Student: A glutamate sits between a glutamine and a second glutamate on a strand of ApaG, a protein associated with Co2+ and Mg2+ efflux. What does an antibody Fv need to bind there?

The target sequence is: MVQQVTNGIKISAKSTYNGILQQNNQLYYSFNYYISIENESQDTVKLTRRFWTIYDSLSNIDFVEGEGVVGQTPILRPKDQYTYRSNCFLSSTFGAMKGFYKMIDIHTQEEFLVAIPTFQLTTTPSLN

The starting design is: VH: QVQLVQSGAEVKKPGSSVKVSCKASGGSFSSATIHWVRQAPGQGLEWIGRISVINDKTNYNQKFKGRATITADKSTSTAYMELSSLRSEDTAVYYCARRKKSSVGALDYWGQGTLVTVSS VL: QIQLTQSPSSLSASVGDRVTITCSASSSVVFLYWYQQKPGKAPKAWIYYERPADSGVPSRFSGSGSGTDYTLTISSLQPEDFATYYCQQTTRKTWTFGGGTKVEIK

Predicted starting complex, target first:
């Protein structure tokens, strides 16, 4: 599990290997990833967009963006925590994900970014 | 299309003040954050500060704190930057800028710039 | 307040050359942006860290880096790439630009 604090927002990320998936005669390696978002600031903020960079050792870097996370645009008051799970498919047995969230201070309407720390996607079990 | 149109060039004497305007069109002004950036001749870009129009909250580059005042008028969709106690080194092109709503944090829309010349 | 130092301050290169511009921060930054500015024009947002600002940015431009050291790379310089390039970062409520790198065609 990796953590990073940006602009008073703590992001924790971890992943688990979820097996092989065959689709259209292609093999994909499935990973679940778990994100925890904790507001350590004194502001009430809303997560509005996500931006992912996905590294696949046998493929080009992929960029993904969209509104919210898992269909939600959560609002976090000071000390609120929001967690979610999602998945990522790779063509190889390892890669990584990193990215950032776009957030808005509800009171001022100021937009800011929150980093998602790089976490590995690997079929090899972690020692520890 | 978002457009930012600035007031015309000004020539000022040392010790005076200048107030540059930035009229916005083609987007929501009331929820915008307007930034001010200057560029002295032959020099780089320098961030002056910003205003969150919804509640008039400002943030300034420490270098300009006490001399720069950034304001906004929702009724005319116009932002202003006033710089007091002008010196010759304040001669620059002054830009207003704002972020595209879908942007990831860069300044995507820029005014045409306003040349302010400070000379004795 | 974080300072950004760009290197080199200017360079001269031929069409087709690979050009690398660096931006060094006085302390670690998370988000770094690149702008292109042509003479007499306002700057244009160009690269958001590793991503082009929009589809109009040629694929020959790429950004990379982390922590305190970031680069902008032009893989095959074209005549229209003659411009000054600025890095920029934001932390909390303040924004900082680098000093710029002027790219001239030989």
């Amino acid at each position: 599990m990796v953590q990073q604090v940006t602009n008073g927002i703590k992001i924790s990320a971890k992943s688990t290997y979820n097996g092989i998936l065959q689709q259209n005669n292609q093999l994909y390696y499935s990973f679940n990833y778990y994100i925890s978002i904790e507001n350590e600031s004194q502001d009430t903020v809303k997560l509005t967009r996500r931006f992912w960079t996905i590294y696949d050792s046998l493929s080009n870097i992929d960029f993904v963006e969209g509104e919210g996370v898992v269909g939600q645009t959560p609002i976090l008051r000071p000390k609120d925590q929001y967690t979610y799970r999602s998945n990522c498919f790779l063509s190889s047995t390892f890669g990584a994900m990193k990215g950032f969230y776009k957030m808005i201070d509800i009171h001022t309407q100021e937009e800011f970014l929150v980093a998602i720390p790089t976490f590995q996607l690997t079929t090899t079990p972690s020692l520890n | 299309q978002v457009q930012l149109v600035q007031s015309g060039a000004e020539v000022k004497k040392p010790g005076s003040s200048v107030k540059v305007s930035c009229k916005a069109s083609g987007g929501s002004f009331s929820s915008a954050t307007i930034h001010w950036v200057r560029q002295a001749p032959g020099q780089g870009l320098e961030w002056i500060g910003r205003i969150s129009v919804i509640n008039d909250k400002t943030n300034y580059n420490q270098k300009f704190k006490g001399r720069a005042t950034i304001t906004a008028d929702k009724s005319t969709s116009t932002a202003y930057m006033e710089l007091s106690s002008l010196r010759s080194e304040d001669t620059a092109v002054y830009y207003c800028a704002r972020r595209k709503k879908s942007s990831v944090g860069a300044l995507d829309y820029w005014g045409q710039g306003t040349l302010v010349t400070v000379s004795s | 307040q974080i300072q950004l130092t760009q290197s080199p301050s200017s360079l001269s290169a031929s069409v087709g050359d690979r050009v690398t511009i660096t931006c060094s921060a006085s302390s670690s930054v998370v988000f770094l942006y690149w702008y292109q500015q042509k003479p007499g024009k306002a700057p244009k947002a160009w690269i958001y860290y590793e991503r082009p600002a929009d589809s109009g940015v040629p694929s020959r431009f790429s950004g990379s880096g982390s922590g305190t050291d970031y680069t902008l790379t032009i893989s095959s310089l074209q005549p229209e790439d003659f411009a000054t390039y600025y890095c920029q970062q934001t932390t909390r409520k303040t924004w900082t630009f680098g000093g710029g790198t002027k790219v001239e065609i030989k």

Tutor: That residue is the target's Glu110, with each chain numbered sequentially, antibody included. All structures and outcomes here are computed from models of the interface, not measured.

Student: Heavy-chain Ser52 just grazes the target's Thr108. Suppose S52E were present. Would the antibody be a poorer binder?

Tutor: Yes, it is predicted to be poorer. The mutant has no reliable pose, but an added acid may repel the target's nearby Glu110.

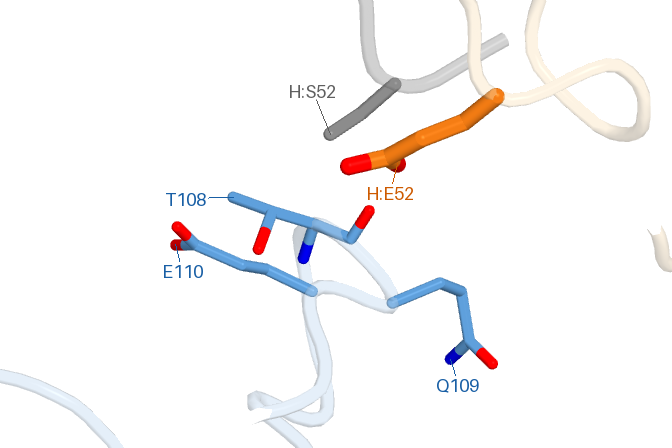
Heavy-chain S52E, with the old side chain gray, the new one orange, and target Thr108, Gln109 and Glu110 blue. Only one of the repeated predictions is pictured each time, with dashes for its possible hydrogen bonds; the text follows the consensus of the predictions, so the two can differ.

Student: The backbone of heavy-chain Lys101 hydrogen-bonds to target Lys102. Should K101Y be avoided?

Tutor: Not necessarily; the prediction is neutral. Tyrosine keeps that bond, presumably because it needs only the backbone.

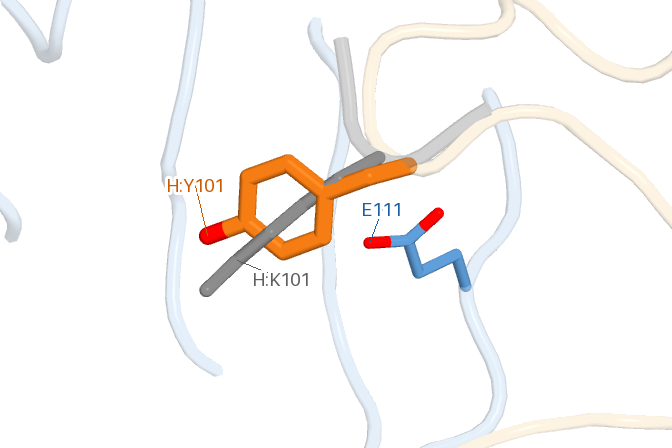
Heavy-chain K101Y beside target Glu111.

Student: Heavy-chain Ser31 brushes target Gln109, while heavy-chain Arg50 forms a salt bridge with target Glu110. What is the expected outcome of S31Q/R50P?

Tutor: Probably unchanged binding. Neither new residue holds a steady contact, which suggests the bridge is dispensable here.

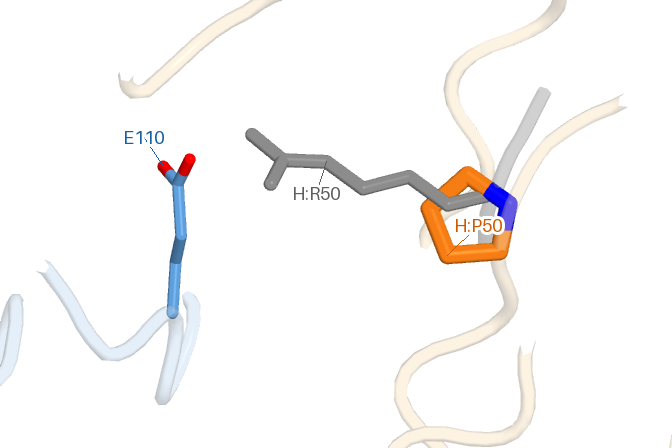
Heavy-chain R50P beside target Glu110.

Student: Heavy-chain Arg50 and Arg99 pair with target Glu110 and Glu111, respectively. Would R50N/R99L make a poorer binder?

Tutor: No, it is modelled as about equally good. Both salt bridges disappear, so neither seems essential.

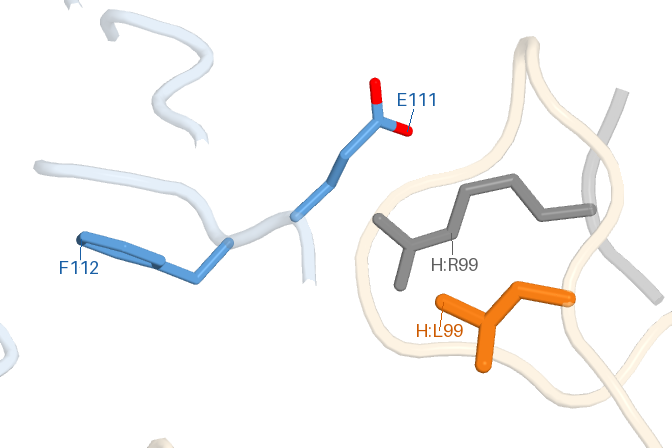
Heavy-chain R99L beside target Glu111 and Phe112.

Student: Light-chain Thr90 has no lasting contact with the target. Should T90D be avoided?

Tutor: Not necessarily; predicted binding holds level. Aspartate doesn't engage the target either, which likely explains the tolerance.

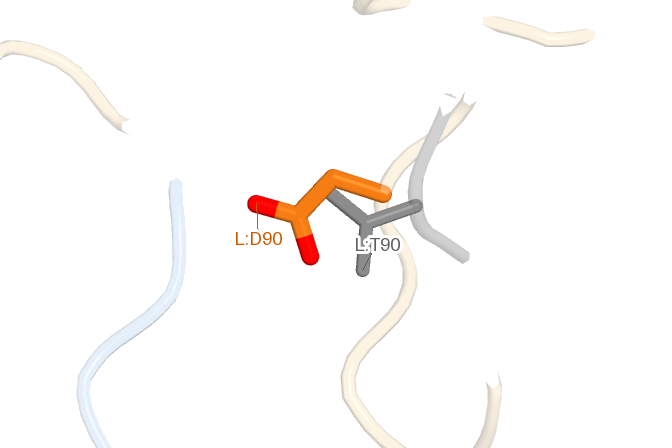
Light-chain T90D, with no target residue near enough to draw.

Student: Light-chain Arg51 lies against target Phe51 and Phe63 and bonds to the backbone of target Trp52. The backbone of light-chain Arg92 bonds to target Asn7. What is expected of R51V/R92Q?

Tutor: Probably diminished binding. The pose is too uncertain to read. Valine may be too short to cover the aromatic rings, but either substitution could be responsible.

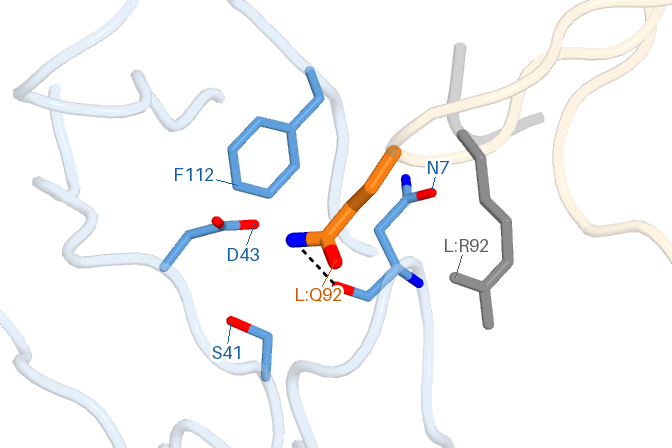
Light-chain R92Q beside target Asn7, Asp43 and Phe112.

Student: Light-chain Tyr33 only skims target Leu113. Suppose Y33V were present. Would binding suffer?

Tutor: No, it is predicted to stay about the same. Valine makes no consistent contact, and there is apparently little to lose.

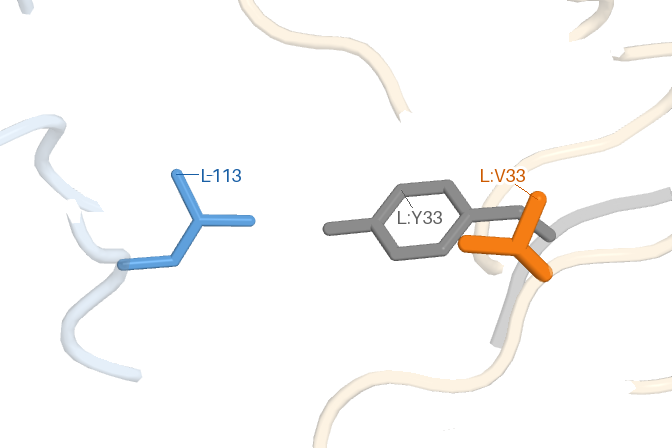
Light-chain Y33V beside target Leu113.

Student: Heavy-chain Arg50 bridges to target Glu110, and heavy-chain Ser102 hardly reaches target Lys102. Should R50Y/S102R be avoided?

Tutor: Not necessarily; the computed effect is neutral. The tyrosine grazes Glu110, and the new arginine rests against target Arg49, where like charges may offset the added packing.

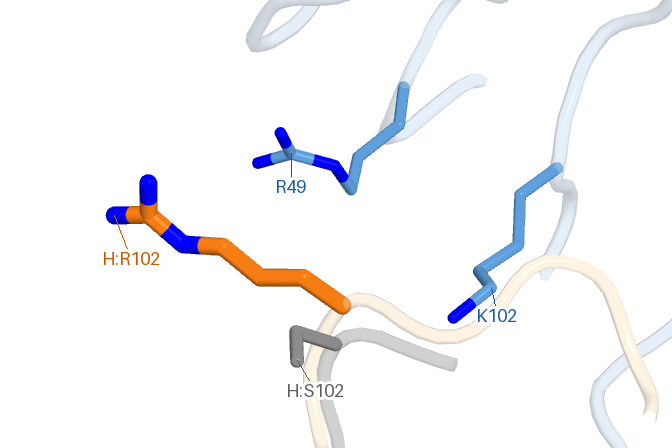
Heavy-chain S102R beside target Arg49 and Lys102.

Student: Heavy-chain Ser52 and Ser102 make only glancing contact with target Thr108 and Lys102. What is the expected outcome of S52I/S102N?

Tutor: Probably greatly improved binding, and this mutant becomes the parent sequence. Isoleucine packs against target Gln109 and Glu110, and asparagine against target Arg49. Larger, uncharged side chains plausibly fill gaps without repulsion, though their contributions can't be separated.

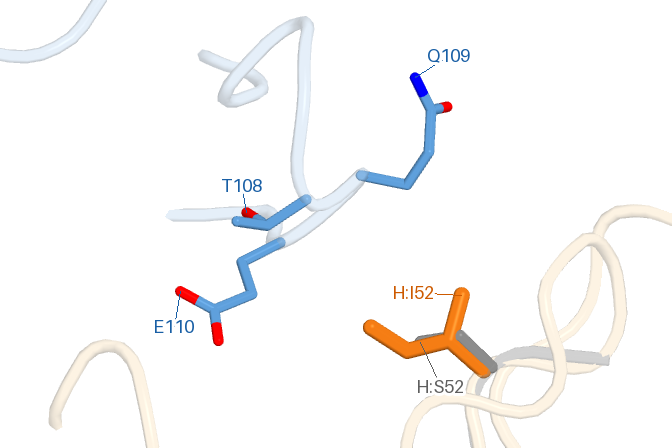
Heavy-chain S52I beside target Thr108, Gln109 and Glu110, with the old binder laid onto the new pose.

Student: Heavy-chain Ile52 now covers target Gln109 and Glu110, while heavy-chain Lys57 touches target Thr108 and bridges to Glu110. Would I52R/K57I make a poorer binder?

Tutor: Yes, a poorer one by prediction. Arginine keeps the packing and bonds to Gln109's backbone, while the new isoleucine touches only Thr108. The cause could be the lost bridge or a poorer fit for arginine.

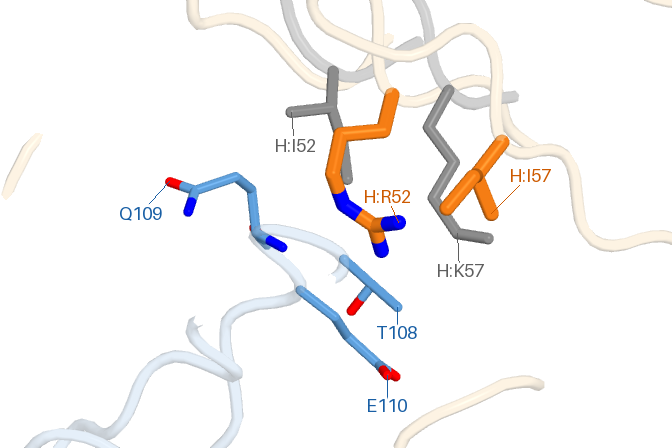
Heavy-chain I52R/K57I beside target Thr108, Gln109 and Glu110.

Student: Given those same contacts of heavy-chain Lys57, should K57Y alone be avoided?

Tutor: Not necessarily; it is modelled as neutral. Tyrosine also keeps target Thr108 and gives up Glu110, so the lost bridge alone is unlikely to explain the previous mutant.

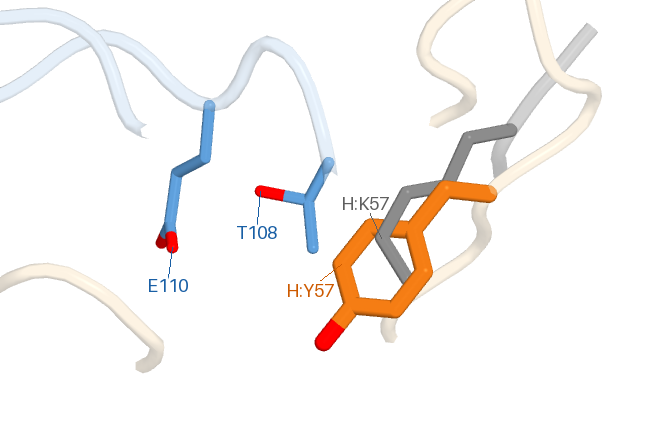
Heavy-chain K57Y beside target Thr108 and Glu110.

Student: Heavy-chain Arg99 forms a salt bridge with target Glu111. What is expected of R99D?

Tutor: Probably improved binding, so it joins the parent sequence. The local contact doesn't explain this, since aspartate puts a like charge near Glu111. Elsewhere, light-chain Lys93 gains a bridge to target Glu110, so the benefit may be indirect.

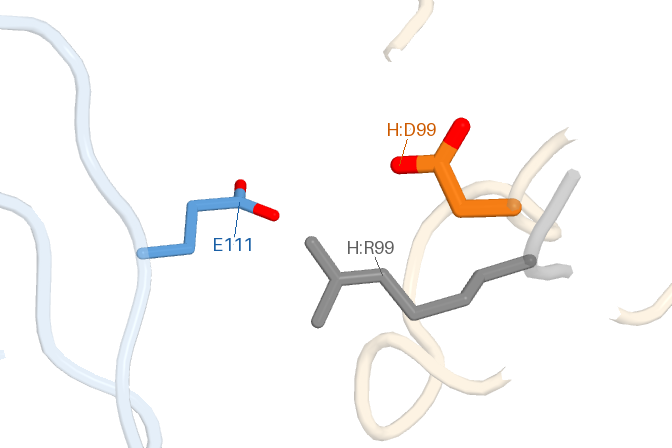
Heavy-chain R99D beside target Glu111.

Student: Heavy-chain Asn55 bonds to the backbone of target Thr108. Light-chain Arg92 now pairs with target Asp43 and leans on target Phe112. Suppose N55R/R92W were present. Would binding be poorer?

Tutor: Yes, it is predicted to be far poorer. The new arginine bonds to the backbone of target His107 and touches target Gln109. Tryptophan keeps Phe112 but loses the bridge. Removing a positive charge among acids may be costly, though either substitution could contribute.

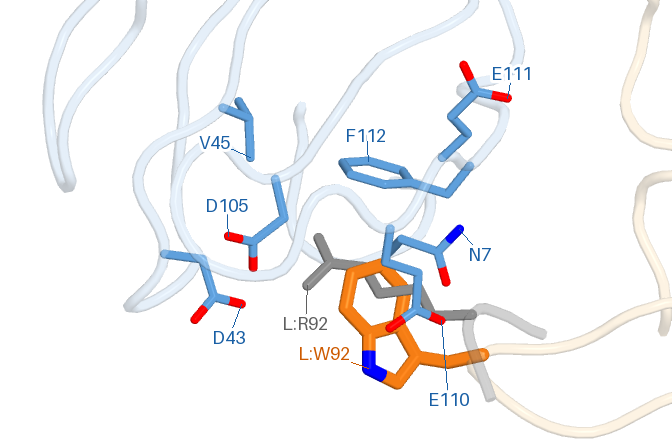
Light-chain R92W beside target Asp43, Asp105, Glu110 and Phe112.

Student: Light-chain Phe31 contacts target Phe100, Leu113, Val114 and Ala115, and light-chain Arg92 still holds target Asp43 and Phe112. Should F31A/R92K be avoided?

Tutor: No, it boosts predicted binding, and both substitutions enter the parent sequence. Lysine bridges target Asp43 and Asp105 while packing against target Glu110 and Phe112. Alanine retains only Phe100, but light-chain Val30 picks up target Phe100 and Leu113. Lysine may suit the acidic cluster, and alanine may make room for its neighbor; neither is tested alone.

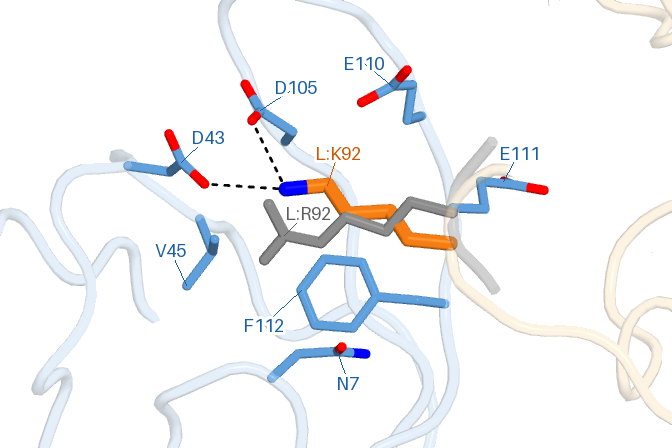
Light-chain R92K beside target Asp43, Asp105, Glu110 and Phe112.

Student: The backbone of heavy-chain Ser103 bonds to target Lys102, and light-chain Lys92 holds those two aspartates. What is the expected outcome of S103K/K92H?

Tutor: Probably diminished binding. The new lysine trades the backbone bond for a bridge to target Glu65, and histidine keeps only target Phe112. Being mostly uncharged, histidine likely serves the acids poorly, although the lost backbone bond may matter too.

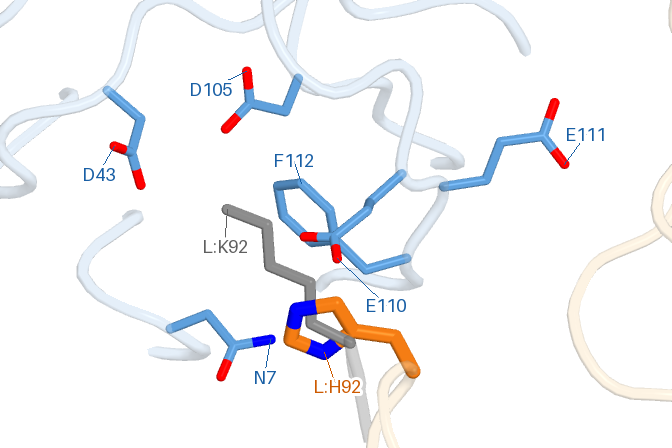
Light-chain K92H beside target Asp43, Asp105, Glu110 and Phe112.

Student: Heavy-chain Arg50 bridges to target Glu110, and heavy-chain Ile52 lies against target Gln109 and Glu110. Would R50Y/I52T make a poorer binder?

Tutor: Yes, modelled binding weakens. Tyrosine hydrogen-bonds to Glu110, threonine reaches only Gln109, and light-chain Lys92 and Lys93 lose their Glu110 contacts. Earlier mutants tolerate replacing Arg50, so the smaller threonine is the likelier cause, though it isn't isolated.

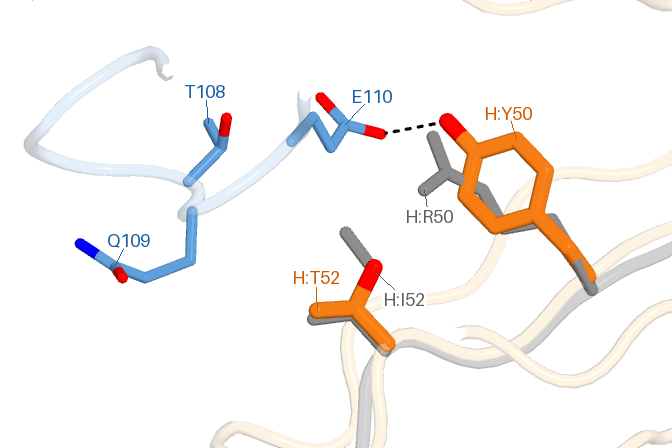
Heavy-chain R50Y/I52T beside target Thr108, Gln109 and Glu110.

Student: Which design ranks highest overall?

Tutor: The one carrying heavy-chain S52I/R99D/S102N and light-chain F31A/R92K. Its interface is confidently modelled, and it is predicted to bind far better than the starting design.

Its sequence is: VH: QVQLVQSGAEVKKPGSSVKVSCKASGGSFSSATIHWVRQAPGQGLEWIGRIIVINDKTNYNQKFKGRATITADKSTSTAYMELSSLRSEDTAVYYCARDKKNSVGALDYWGQGTLVTVSS VL: QIQLTQSPSSLSASVGDRVTITCSASSSVVALYWYQQKPGKAPKAWIYYERPADSGVPSRFSGSGSGTDYTLTISSLQPEDFATYYCQQTTKKTWTFGGGTKVEIK

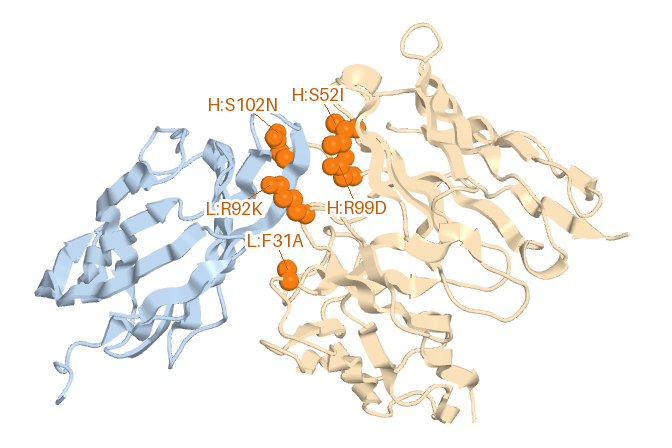
The whole final complex, with the target pale blue, the binder pale orange, and side chains that differ from the start as orange spheres.

Student: So what does this target want from a binder?

Tutor: The predictions favor uncharged packing from the heavy chain: isoleucine at position 52 against target Gln109 and Glu110, together with asparagine at 102 against target Arg49. On the light chain, they favor lysines at 92 and 93 facing target Asp43, Asp105 and Glu110, and small nonpolar residues at 30 and 31 beside target Phe100.

Not every salt bridge appears to help. Those from heavy-chain 50 and 57 seem expendable, and heavy-chain 99 fares better as aspartate than as arginine. The models caution against charged or small polar residues at heavy-chain 52 and against removing the positive charge at light-chain 92, though most of that evidence comes from paired substitutions.